The starting design was a 121-residue nanobody modelled against the ribonuclease VapC, where it lay across a helical surface and the adjoining loops. All structures and outcomes described here were computed, and none was measured.

Target sequence: MPGSLIYLDSSVALRTLLDVPERERLRAWIDRTPHVLSSRLLRTEVIRVLRREGRSPAEAAPLLDRVGLLEIGQETFTVAESIERHVRTLGALHLASALLIGEPVTVATHDTAMAEVARHLGLAVIDPVVGDT

Starting nanobody: QVQLVESGGALVQPGGSLRLSCAASGFTSSIDVYRWYRQAPGKEREWVAGINLGSGDTKYEDSVKGRFTISRDDARNTVYLQMNSLKPEDTAVYYCAKLVVIGKGKVSFYWGQGTQVTVSS

Predicted complex (target, then binder):
Amino acid sequence: MPGSLIYLDSSVALRTLLDVPERERLRAWIDRTPHVLSSRLLRTEVIRVLRREGRSPAEAAPLLDRVGLLEIGQETFTVAESIERHVRTLGALHLASALLIGEPVTVATHDTAMAEVARHLGLAVIDPVVGDT
Amino acid sequence: QVQLVESGGALVQPGGSLRLSCAASGFTSSIDVYRWYRQAPGKEREWVAGINLGSGDTKYEDSVKGRFTISRDDARNTVYLQMNSLKPEDTAVYYCAKLVVIGKGKVSFYWGQGTQVTVSS
């Protein structure tokens, strides 16, 4: 089934951890989603936010145990630097990681700039925060 | 100029084997991500298998796992799809696609023309 592999960014991932109204719904969505990937960057992003909020990094474990984290290599930087459309650096690295997977992915993001660039690159996009999962 | 040429498609009997080739030439990028797709008559193109040559990671669609294997020959700049235990439902035009960095900051997949695989008695 095309598009069954999900690439998760921090805008969705953090909402499974922070005190937001959609937290439990998004946790359930991740639990029932069979193939969820992201970049090793996601772990750093999530841990940095938890520390900023005065929370233990260990709180990330339920999320991160469900997500396959792809390593960053020289090709990740090369692809990210080649993305023509404007997106913040961490967004470019996430999109590069998604493109480098040998299987097509659907990008799950709540960041509208990232979603726009992902579509321009030919990636399918969903926003689980707004309810269509 | 850049070229991506598939070959090896043929008519085979059910249970048979084929090896498809995807030969790349003229690409200047160090990005080596290849995907195989197939398109049966009247159906949409579907992803079959893929490889990132930099990491060595391979991926397969569920219906071909255990029957299809991606491999590579770096000296010939060629990626192969070994297809074993072929079934009539594997009948399709098979396409190779390669992730490329095109000058002036563009990133896209480049596609070959396809090779026909027919599995029939």
């Amino acid at each position: 089934m095309p598009g069954s592999l999900i690439y998760l960014d921090s805008s969705v991932a953090l909402r499974t951890l922070l005190d937001v109204p959609e937290r439990e719904r998004l946790r359930a969505w991740i639990d029932r989603t069979p193939h969820v990937l992201s970049s090793r960057l996601l772990r750093t992003e999530v841990i940095r936010v938890l520390r900023r909020e005065g929370r233990s990094p260990a709180e990330a474990a339920p999320l991160l145990d469900r997500v396959g984290l792809l390593e960053i290599g020289q090709e990740t930087f090369t692809v990210a630097e080649s993305i023509e459309r404007h997106v913040r650096t961490l967004g470019a690295l996430h999109l590069a990681s998604a493109l480098l997977i040998g299987e097509p992915v659907t990008v799950a993001t709540h960041d509208t700039a990232m979603a726009e660039v992902a579509r321009h690159l030919g990636l399918a996009v969903i926003d689980p925060v707004v309810g269509d999962t | 100029q850049v070229q991506l040429v598939e070959s090896g498609g043929a008519l085979v009997q059910p249970g048979g084997s084929l090896r498809l080739s995807c030969a790349a030439s003229g690409f200047t990028s160090s990005i080596d991500v290849y995907r195989w797709y197939r398109q049966a008559p009247g159906k949409e193109r579907e992803w079959v298998a893929g490889i990132n040559l930099g990491s060595g990671d391979t991926k397969y669609e569920d219906s071909v796992k255990g029957r299809f294997t991606i491999s590579r020959d770096d000296a010939r700049n060629t990626v192969y799809l070994q297809m074993n235990s072929l079934k009539p439902e594997d009948t399709a035009v098979y396409y190779c696609a390669k992730l490329v960095v095109i000058g002036k900051g563009k990133v896209s997949f480049y596609w070959g023309q396809g090779t026909q695989v027919t599995v029939s008695s």

Residues are numbered sequentially along each chain, not by an antibody scheme. The nanobody's Arg35 (CDR1), Lys59 (CDR2) and framework residues Tyr37 and Trp47 held the target loop from Ile101 to Pro104. Binder Val33, Asn52 and Leu99 gathered around target Leu100, while binder Ile31 rested on the helix bearing target Glu75, Thr78 and Val79. CDR3 reached across to target Ser82 and Glu84. Each round mutated the best design so far, called the incumbent.

## Round 1: p.Val101Gln

With p.Val101Gln introduced, predicted affinity fell. The CDR3 valine had rested against target Ser82, whereas the glutamine variant could not be placed reliably. A compact nonpolar group probably suited this contact better than a long, flexible amide, and valine stayed.

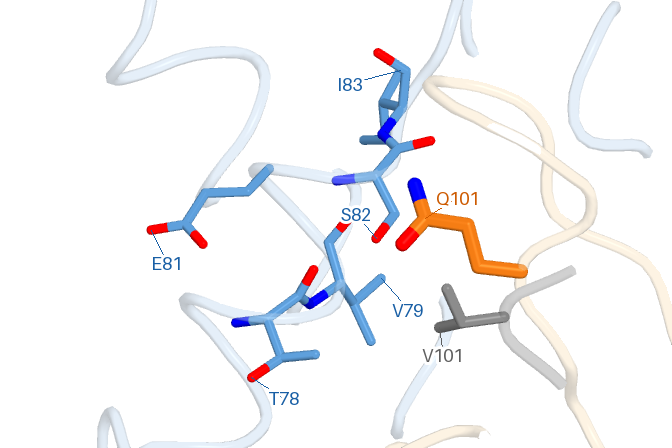
The p.Val101Gln variant laid onto the incumbent's pose near target Val79 and Ser82, with the old side chain gray, the new one orange and target residues blue. Here and below, any dashes link polar atoms that lie close in one sampled model; the description keeps to bonds found in a majority of the models.

## Round 2: p.Val107Ile

The computed reading of p.Val107Ile was that it probably made no real difference to affinity. In CDR3, valine had touched target Val79 and Ser82. Isoleucine kept Ser82 but exchanged Val79 for Ile83 and Leu121, and binder Arg35 gained contact with target Glu103, including a backbone hydrogen bond. The rearrangement brought no apparent net benefit and was not kept.

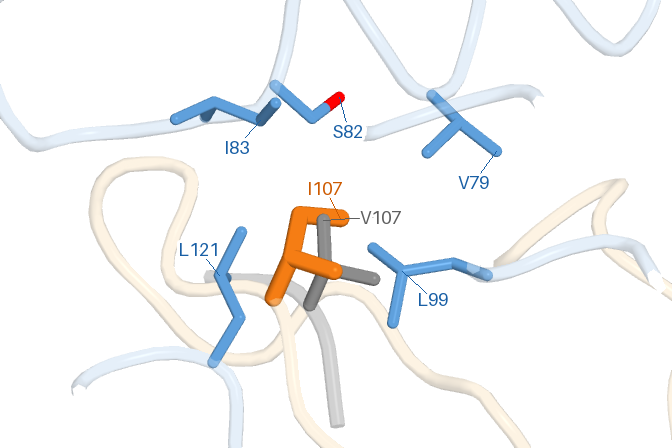
The p.Val107Ile mutation beside target Val79, Ser82, Ile83 and Leu121.

## Round 3: p.Lys106Arg/p.Val107Pro

The predicted affinity of the p.Lys106Arg/p.Val107Pro variant increased greatly, and it became the incumbent. Binder Lys106 had leaned on target Glu84; arginine instead hydrogen-bonded to the backbone and side chain of target His120. Proline retained valine's contacts with target Val79 and Ser82 and added Ile83, Leu99 and Leu121. Its ring may have stiffened CDR3 while covering this largely hydrophobic patch, although the gain could not be assigned to either mutation alone.

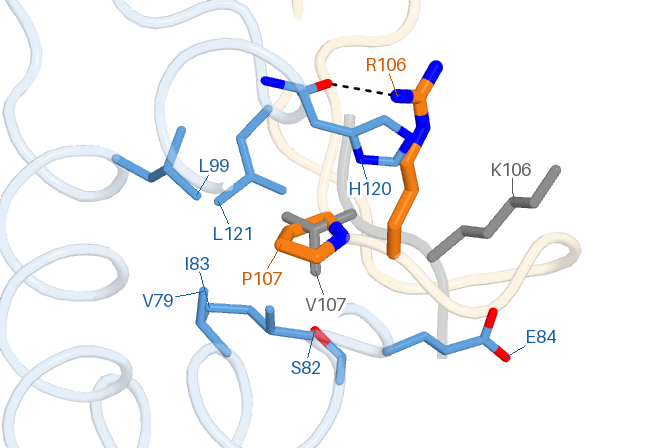
The p.Lys106Arg/p.Val107Pro pair with target Val79, Ile83, Glu84, His120 and Leu121.

## Round 4: p.Asn52Leu

According to the model, p.Asn52Leu likely diminished binding severely. The CDR2 asparagine had hydrogen-bonded to the backbone of target Leu100, and no dependable pose emerged without it. Leucine is similar in size but its side chain cannot make that bond, which plausibly explained the loss. Asparagine was retained.

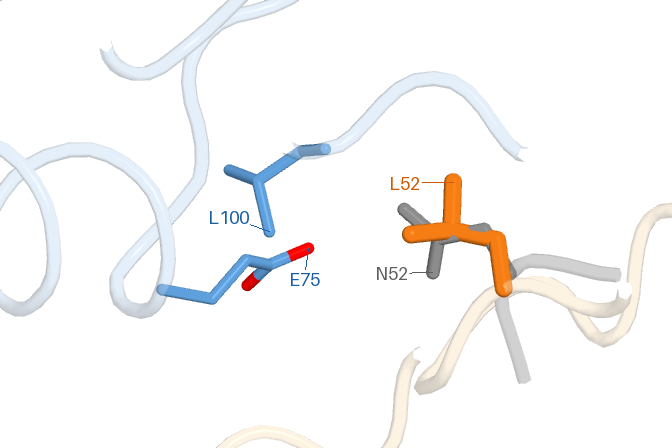
The p.Asn52Leu mutation near target Glu75 and Leu100.

## Round 5: p.Gly50Leu/p.Arg106His

For p.Gly50Leu/p.Arg106His, the computed verdict was strongly destabilizing for binding, and the pair was dropped. Gly50 in CDR2 had only grazed target Gly102, while binder Arg106 had bonded to target His120. The variant's placement was uncertain. Leucine may have crowded the target loop, or histidine may have lacked arginine's reach.

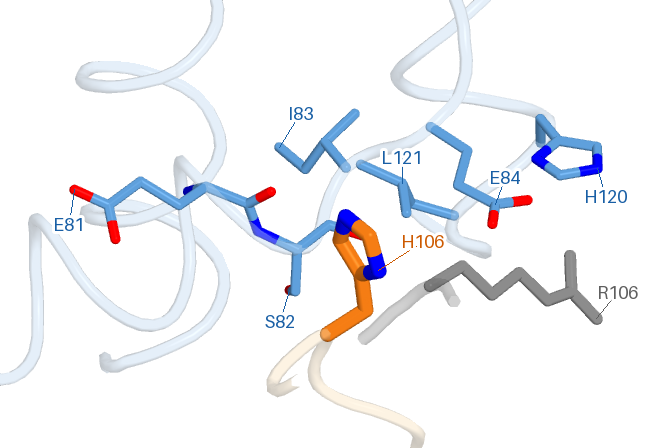
The p.Arg106His mutation, overlaid on the incumbent's pose, near target Glu84, His120 and Leu121.

## Round 6: p.Pro107Lys

Given p.Pro107Lys, the variant was expected to fall far short of the incumbent in binding. Proline had nestled among target Val79, Ser82, Ile83, Leu99 and Leu121, but lysine yielded no credible complex. Burying a flexible, charged chain on such a nonpolar surface was probably costly, and proline remained.

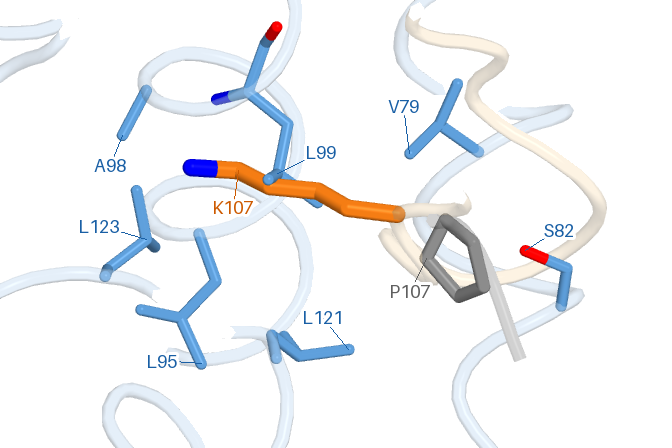
The p.Pro107Lys variant superimposed on the incumbent's pose, with target Val79, Leu99 and Leu121.

## Round 7: p.Val33Phe

Once p.Val33Phe was introduced, modelled affinity fell sharply. Valine in CDR1 had sat against target Leu100, and the variant found no settled position. Phenylalanine preserved the hydrophobic character, so the bulk of its ring was the likelier difficulty. The incumbent stood.

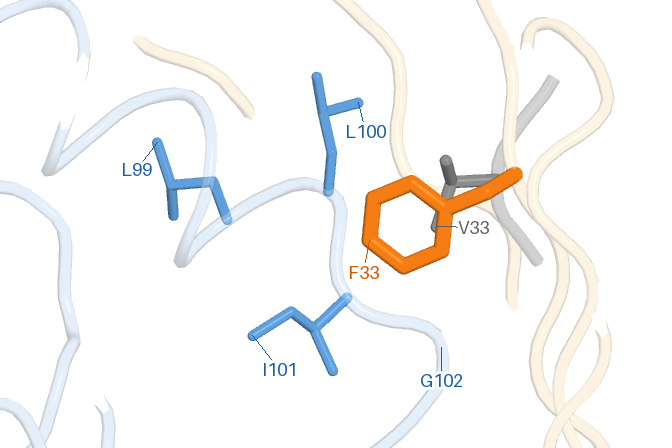
The p.Val33Phe mutation beside target Leu99 through Gly102.

## Round 8: p.Val33Met/p.Gly50His

The prediction for p.Val33Met/p.Gly50His read as a probable large loss of affinity, and neither mutation was kept. Binder Val33 had met target Leu100, and binder Gly50 had skimmed target Gly102. With both enlarged, the binding geometry was unresolved. Crowding along this stretch was a reasonable inference, though either mutation could have caused it.

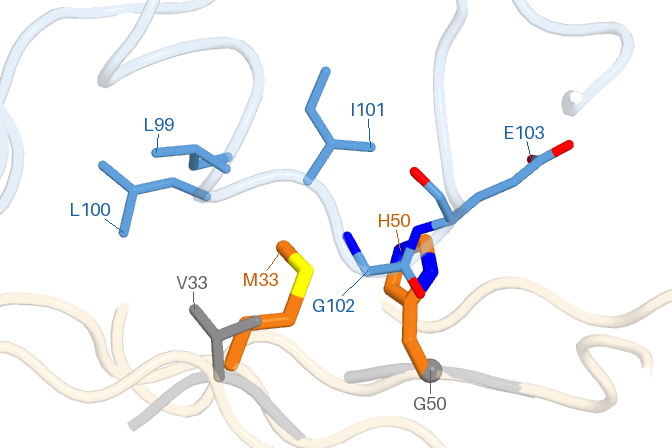
The p.Val33Met/p.Gly50His variant laid onto the incumbent's pose along target Leu99 through Glu103.

## Round 9: p.Leu99Lys/p.Gly105Met

The computed affinity of the p.Leu99Lys/p.Gly105Met variant decreased steeply, leaving the incumbent in place. In CDR3, Leu99 had contacted the target's own Leu99 and Leu100, and Gly105 had shared a backbone hydrogen bond with target Glu84. No trustworthy pose remained. A charge among leucines or reduced backbone freedom at the glycine could each have been responsible.

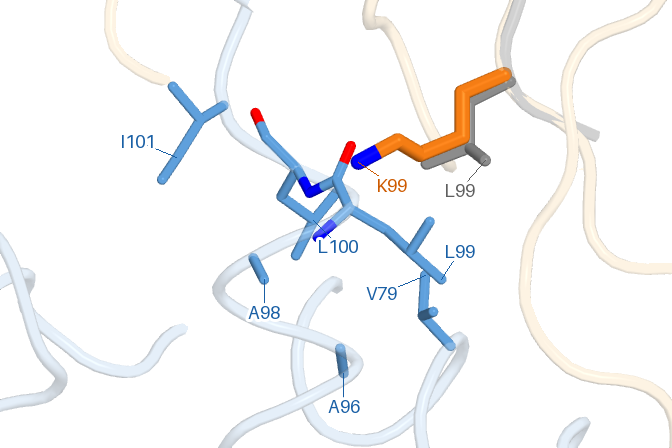
The binder's p.Leu99Lys mutation, overlaid on the incumbent's pose, facing target Val79, Leu99 and Leu100.

## Round 10: p.Arg35Tyr

The model indicated that p.Arg35Tyr likely weakened binding greatly. The CDR1 arginine had hydrogen-bonded to the backbone of target Ile101 and Gly102 and lain against Gly102 and Pro104. The tyrosine variant lacked a well-defined fit, perhaps because a phenol cannot reproduce the spread of donors on a guanidinium group. Arginine stayed.

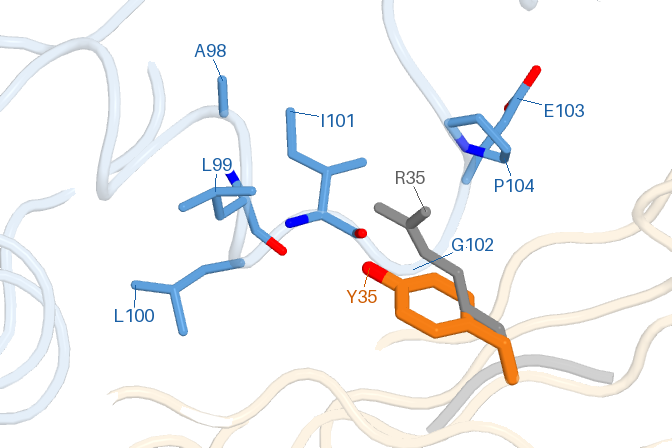
The p.Arg35Tyr variant set onto the incumbent's pose beside target Ile101, Gly102 and Pro104.

## Round 11: p.Val33Leu

The predicted verdict on p.Val33Leu was heavily destabilizing for binding, so valine was kept. Its contact with target Leu100 gave way to an indeterminate pose. Leucine adds only one carbon and shifts the branch point. Taken with the phenylalanine and methionine variants, this suggested a tight space suited to a short, β-branched side chain.

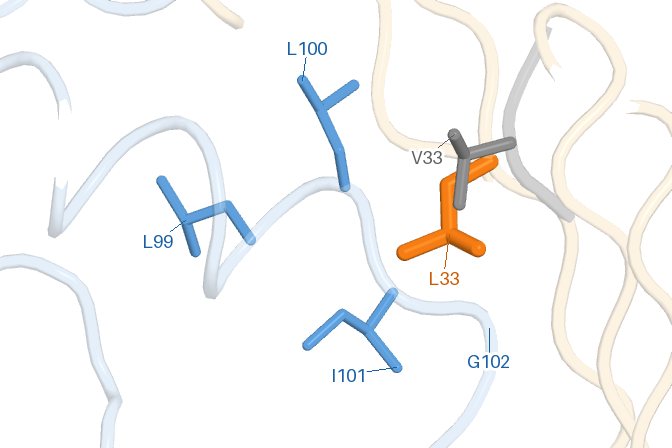
The p.Val33Leu variant superimposed on the incumbent's pose near target Leu100 and Ile101.

## Round 12: p.Leu99Phe

With p.Leu99Phe, the variant was expected to bind far less well than the incumbent, and it was set aside. The binder's leucine had fitted against target Leu99 and Leu100, whereas phenylalanine gave no convincing arrangement. A broad, flat ring apparently could not replace that aliphatic fit.

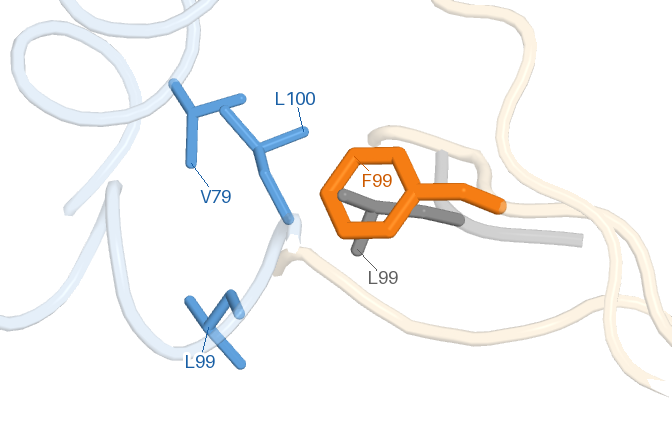
The binder's p.Leu99Phe mutation with target Val79, Leu99 and Leu100.

## Round 13: p.Leu53Ser/p.Gly105Pro

With p.Leu53Ser/p.Gly105Pro introduced, predicted affinity dropped a long way, and the incumbent held. Leu53 in CDR2 had made no lasting target contact, while binder Gly105 had bonded to the backbone of target Glu84. The variant could not be positioned with confidence. Proline may have distorted CDR3, but an indirect effect of the serine could not be excluded.

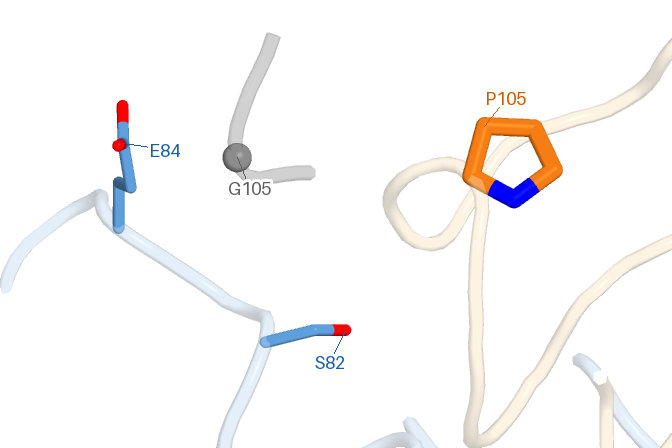
The p.Gly105Pro mutation, laid onto the incumbent's pose, near target Ser82 and Glu84.

## Round 14: p.Gly54Arg/p.Gly105Leu

The modelled reading of p.Gly54Arg/p.Gly105Leu was a probable major loss in affinity, and the pair was discarded. Gly54 in CDR2 had brushed target Glu75, and binder Gly105 had bonded to target Glu84; the new contacts could not be established. Either glycine may have allowed a loop shape that larger residues disfavor.

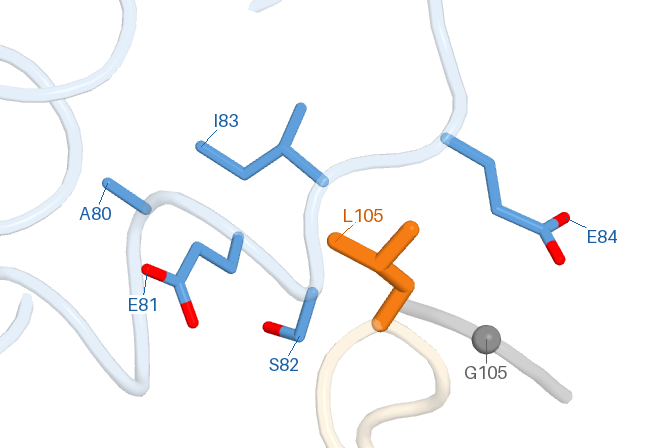
The p.Gly105Leu mutation, overlaid on the incumbent's pose, along target Ala80 through Glu84.

## Round 15: p.Ser108Glu

The predicted affinity of the p.Ser108Glu variant increased, making it the new incumbent. Neither serine nor glutamate at this CDR3 position touched the target consistently, although binder Arg106 gained contact with target Leu121. Direct contacts did not explain the improvement, which may have arisen through loop conformation or charge.

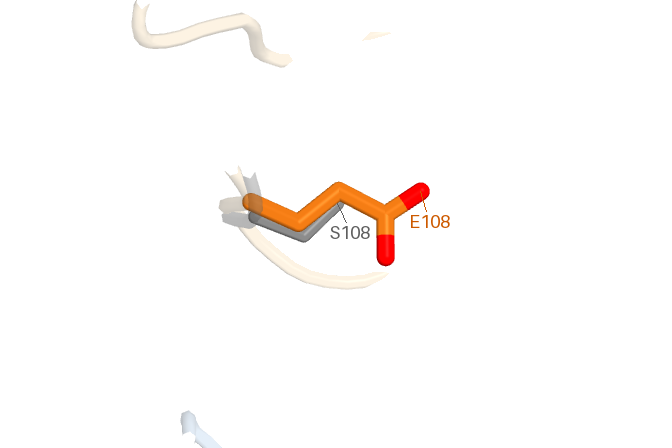
The p.Ser108Glu mutation, with no target residue near enough to be drawn.

## Round 16: p.Pro107Leu

By the model's account, p.Pro107Leu likely reduced binding drastically. Leucine still met target Val79, Ser82, Leu99 and Leu121 but lost Ile83. Binder Leu99 also parted from target Leu100, and binder Arg106 from target Leu121. As with lysine, a longer and more flexible residue seemed unable to seat CDR3 as proline did, and proline stayed.

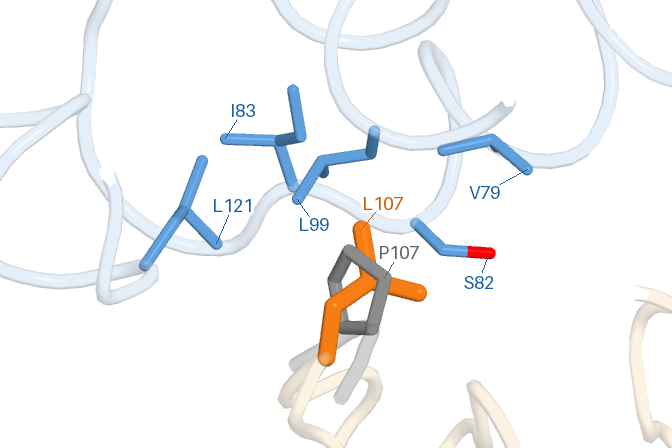
The p.Pro107Leu mutation among target Val79, Ser82, Ile83, Leu99 and Leu121.

## Round 17: p.Lys59Asn/p.Leu99Ile

For p.Lys59Asn/p.Leu99Ile, the computed verdict was severely destabilizing for binding, and neither was carried forward. Binder Lys59 had lain along target Glu103, and binder Leu99 against target Leu99 and Leu100. The variant had no reliable pose. Removing a positive charge near glutamate, altering the leucine's branching, or both may have been to blame.

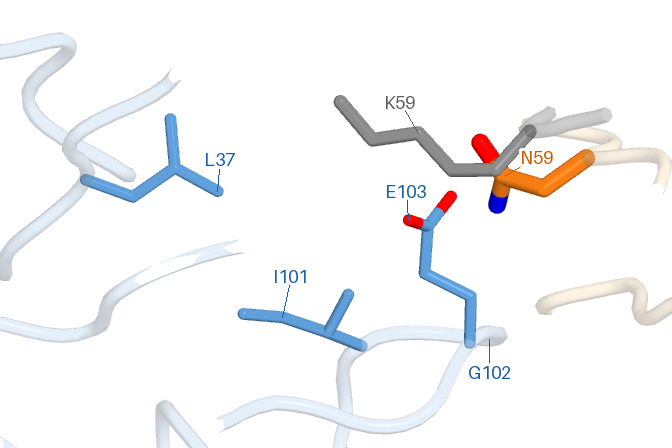
The p.Lys59Asn mutation near target Leu37, Ile101, Gly102 and Glu103.

## Round 18: p.Gly105Pro

Given p.Gly105Pro alone, the variant was expected to trail the incumbent in binding by a wide margin, and glycine was kept. In this incumbent, glycine only lightly touched target Ser82 and Glu84, as did proline. Binder Val101 gained contact with target Val79, while binder Tyr37 lost target Pro104. The local contacts explained little, but a need for glycine's backbone freedom would fit every variant tried at this position.

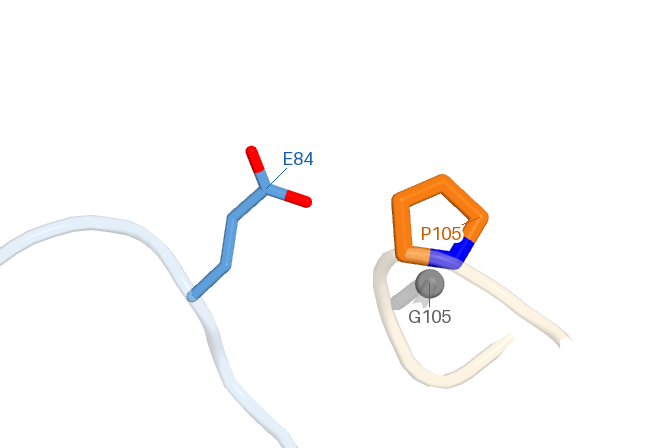
The p.Gly105Pro mutation beside target Glu84.

## The resulting design

The best design carried p.Lys106Arg/p.Val107Pro/p.Ser108Glu and was predicted to bind far better than the start, with moderate confidence in its modelled interface.

Final nanobody: QVQLVESGGALVQPGGSLRLSCAASGFTSSIDVYRWYRQAPGKEREWVAGINLGSGDTKYEDSVKGRFTISRDDARNTVYLQMNSLKPEDTAVYYCAKLVVIGKGRPEFYWGQGTQVTVSS

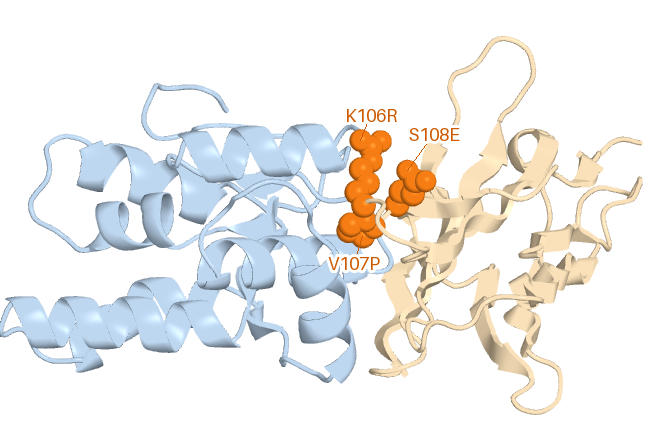
The whole final complex, with the target pale blue, the binder pale orange and the side chains that differ from the start as orange spheres.

Against this face of VapC, the predictions favored a CDR3 that paired a long hydrogen-bond donor, Arg106, at target His120 with a compact ring, Pro107, on the patch formed by target Val79, Ile83, Leu99 and Leu121. They preferred glycine at binder position 105, and glutamate over serine at 108. They also favored closely fitted aliphatic residues in the binder, with Val33 and Leu99 against target Leu100 and Val101 against target Ser82. Binder Arg35 and Asn52 supplied polar groups for the target's backbone from Leu100 to Gly102. Binder Ile31, Tyr37, Trp47 and Lys59 completed the interface, though none was tested alone.

The predictions argued against enlarging binder Val33, reshaping binder Leu99, replacing binder Gly105 or Pro107, removing the side chains that bonded to the target's backbone, and putting charge on the hydrophobic patch. Bulk at binder Gly50 also appeared unfavorable, but that evidence came only from paired mutations.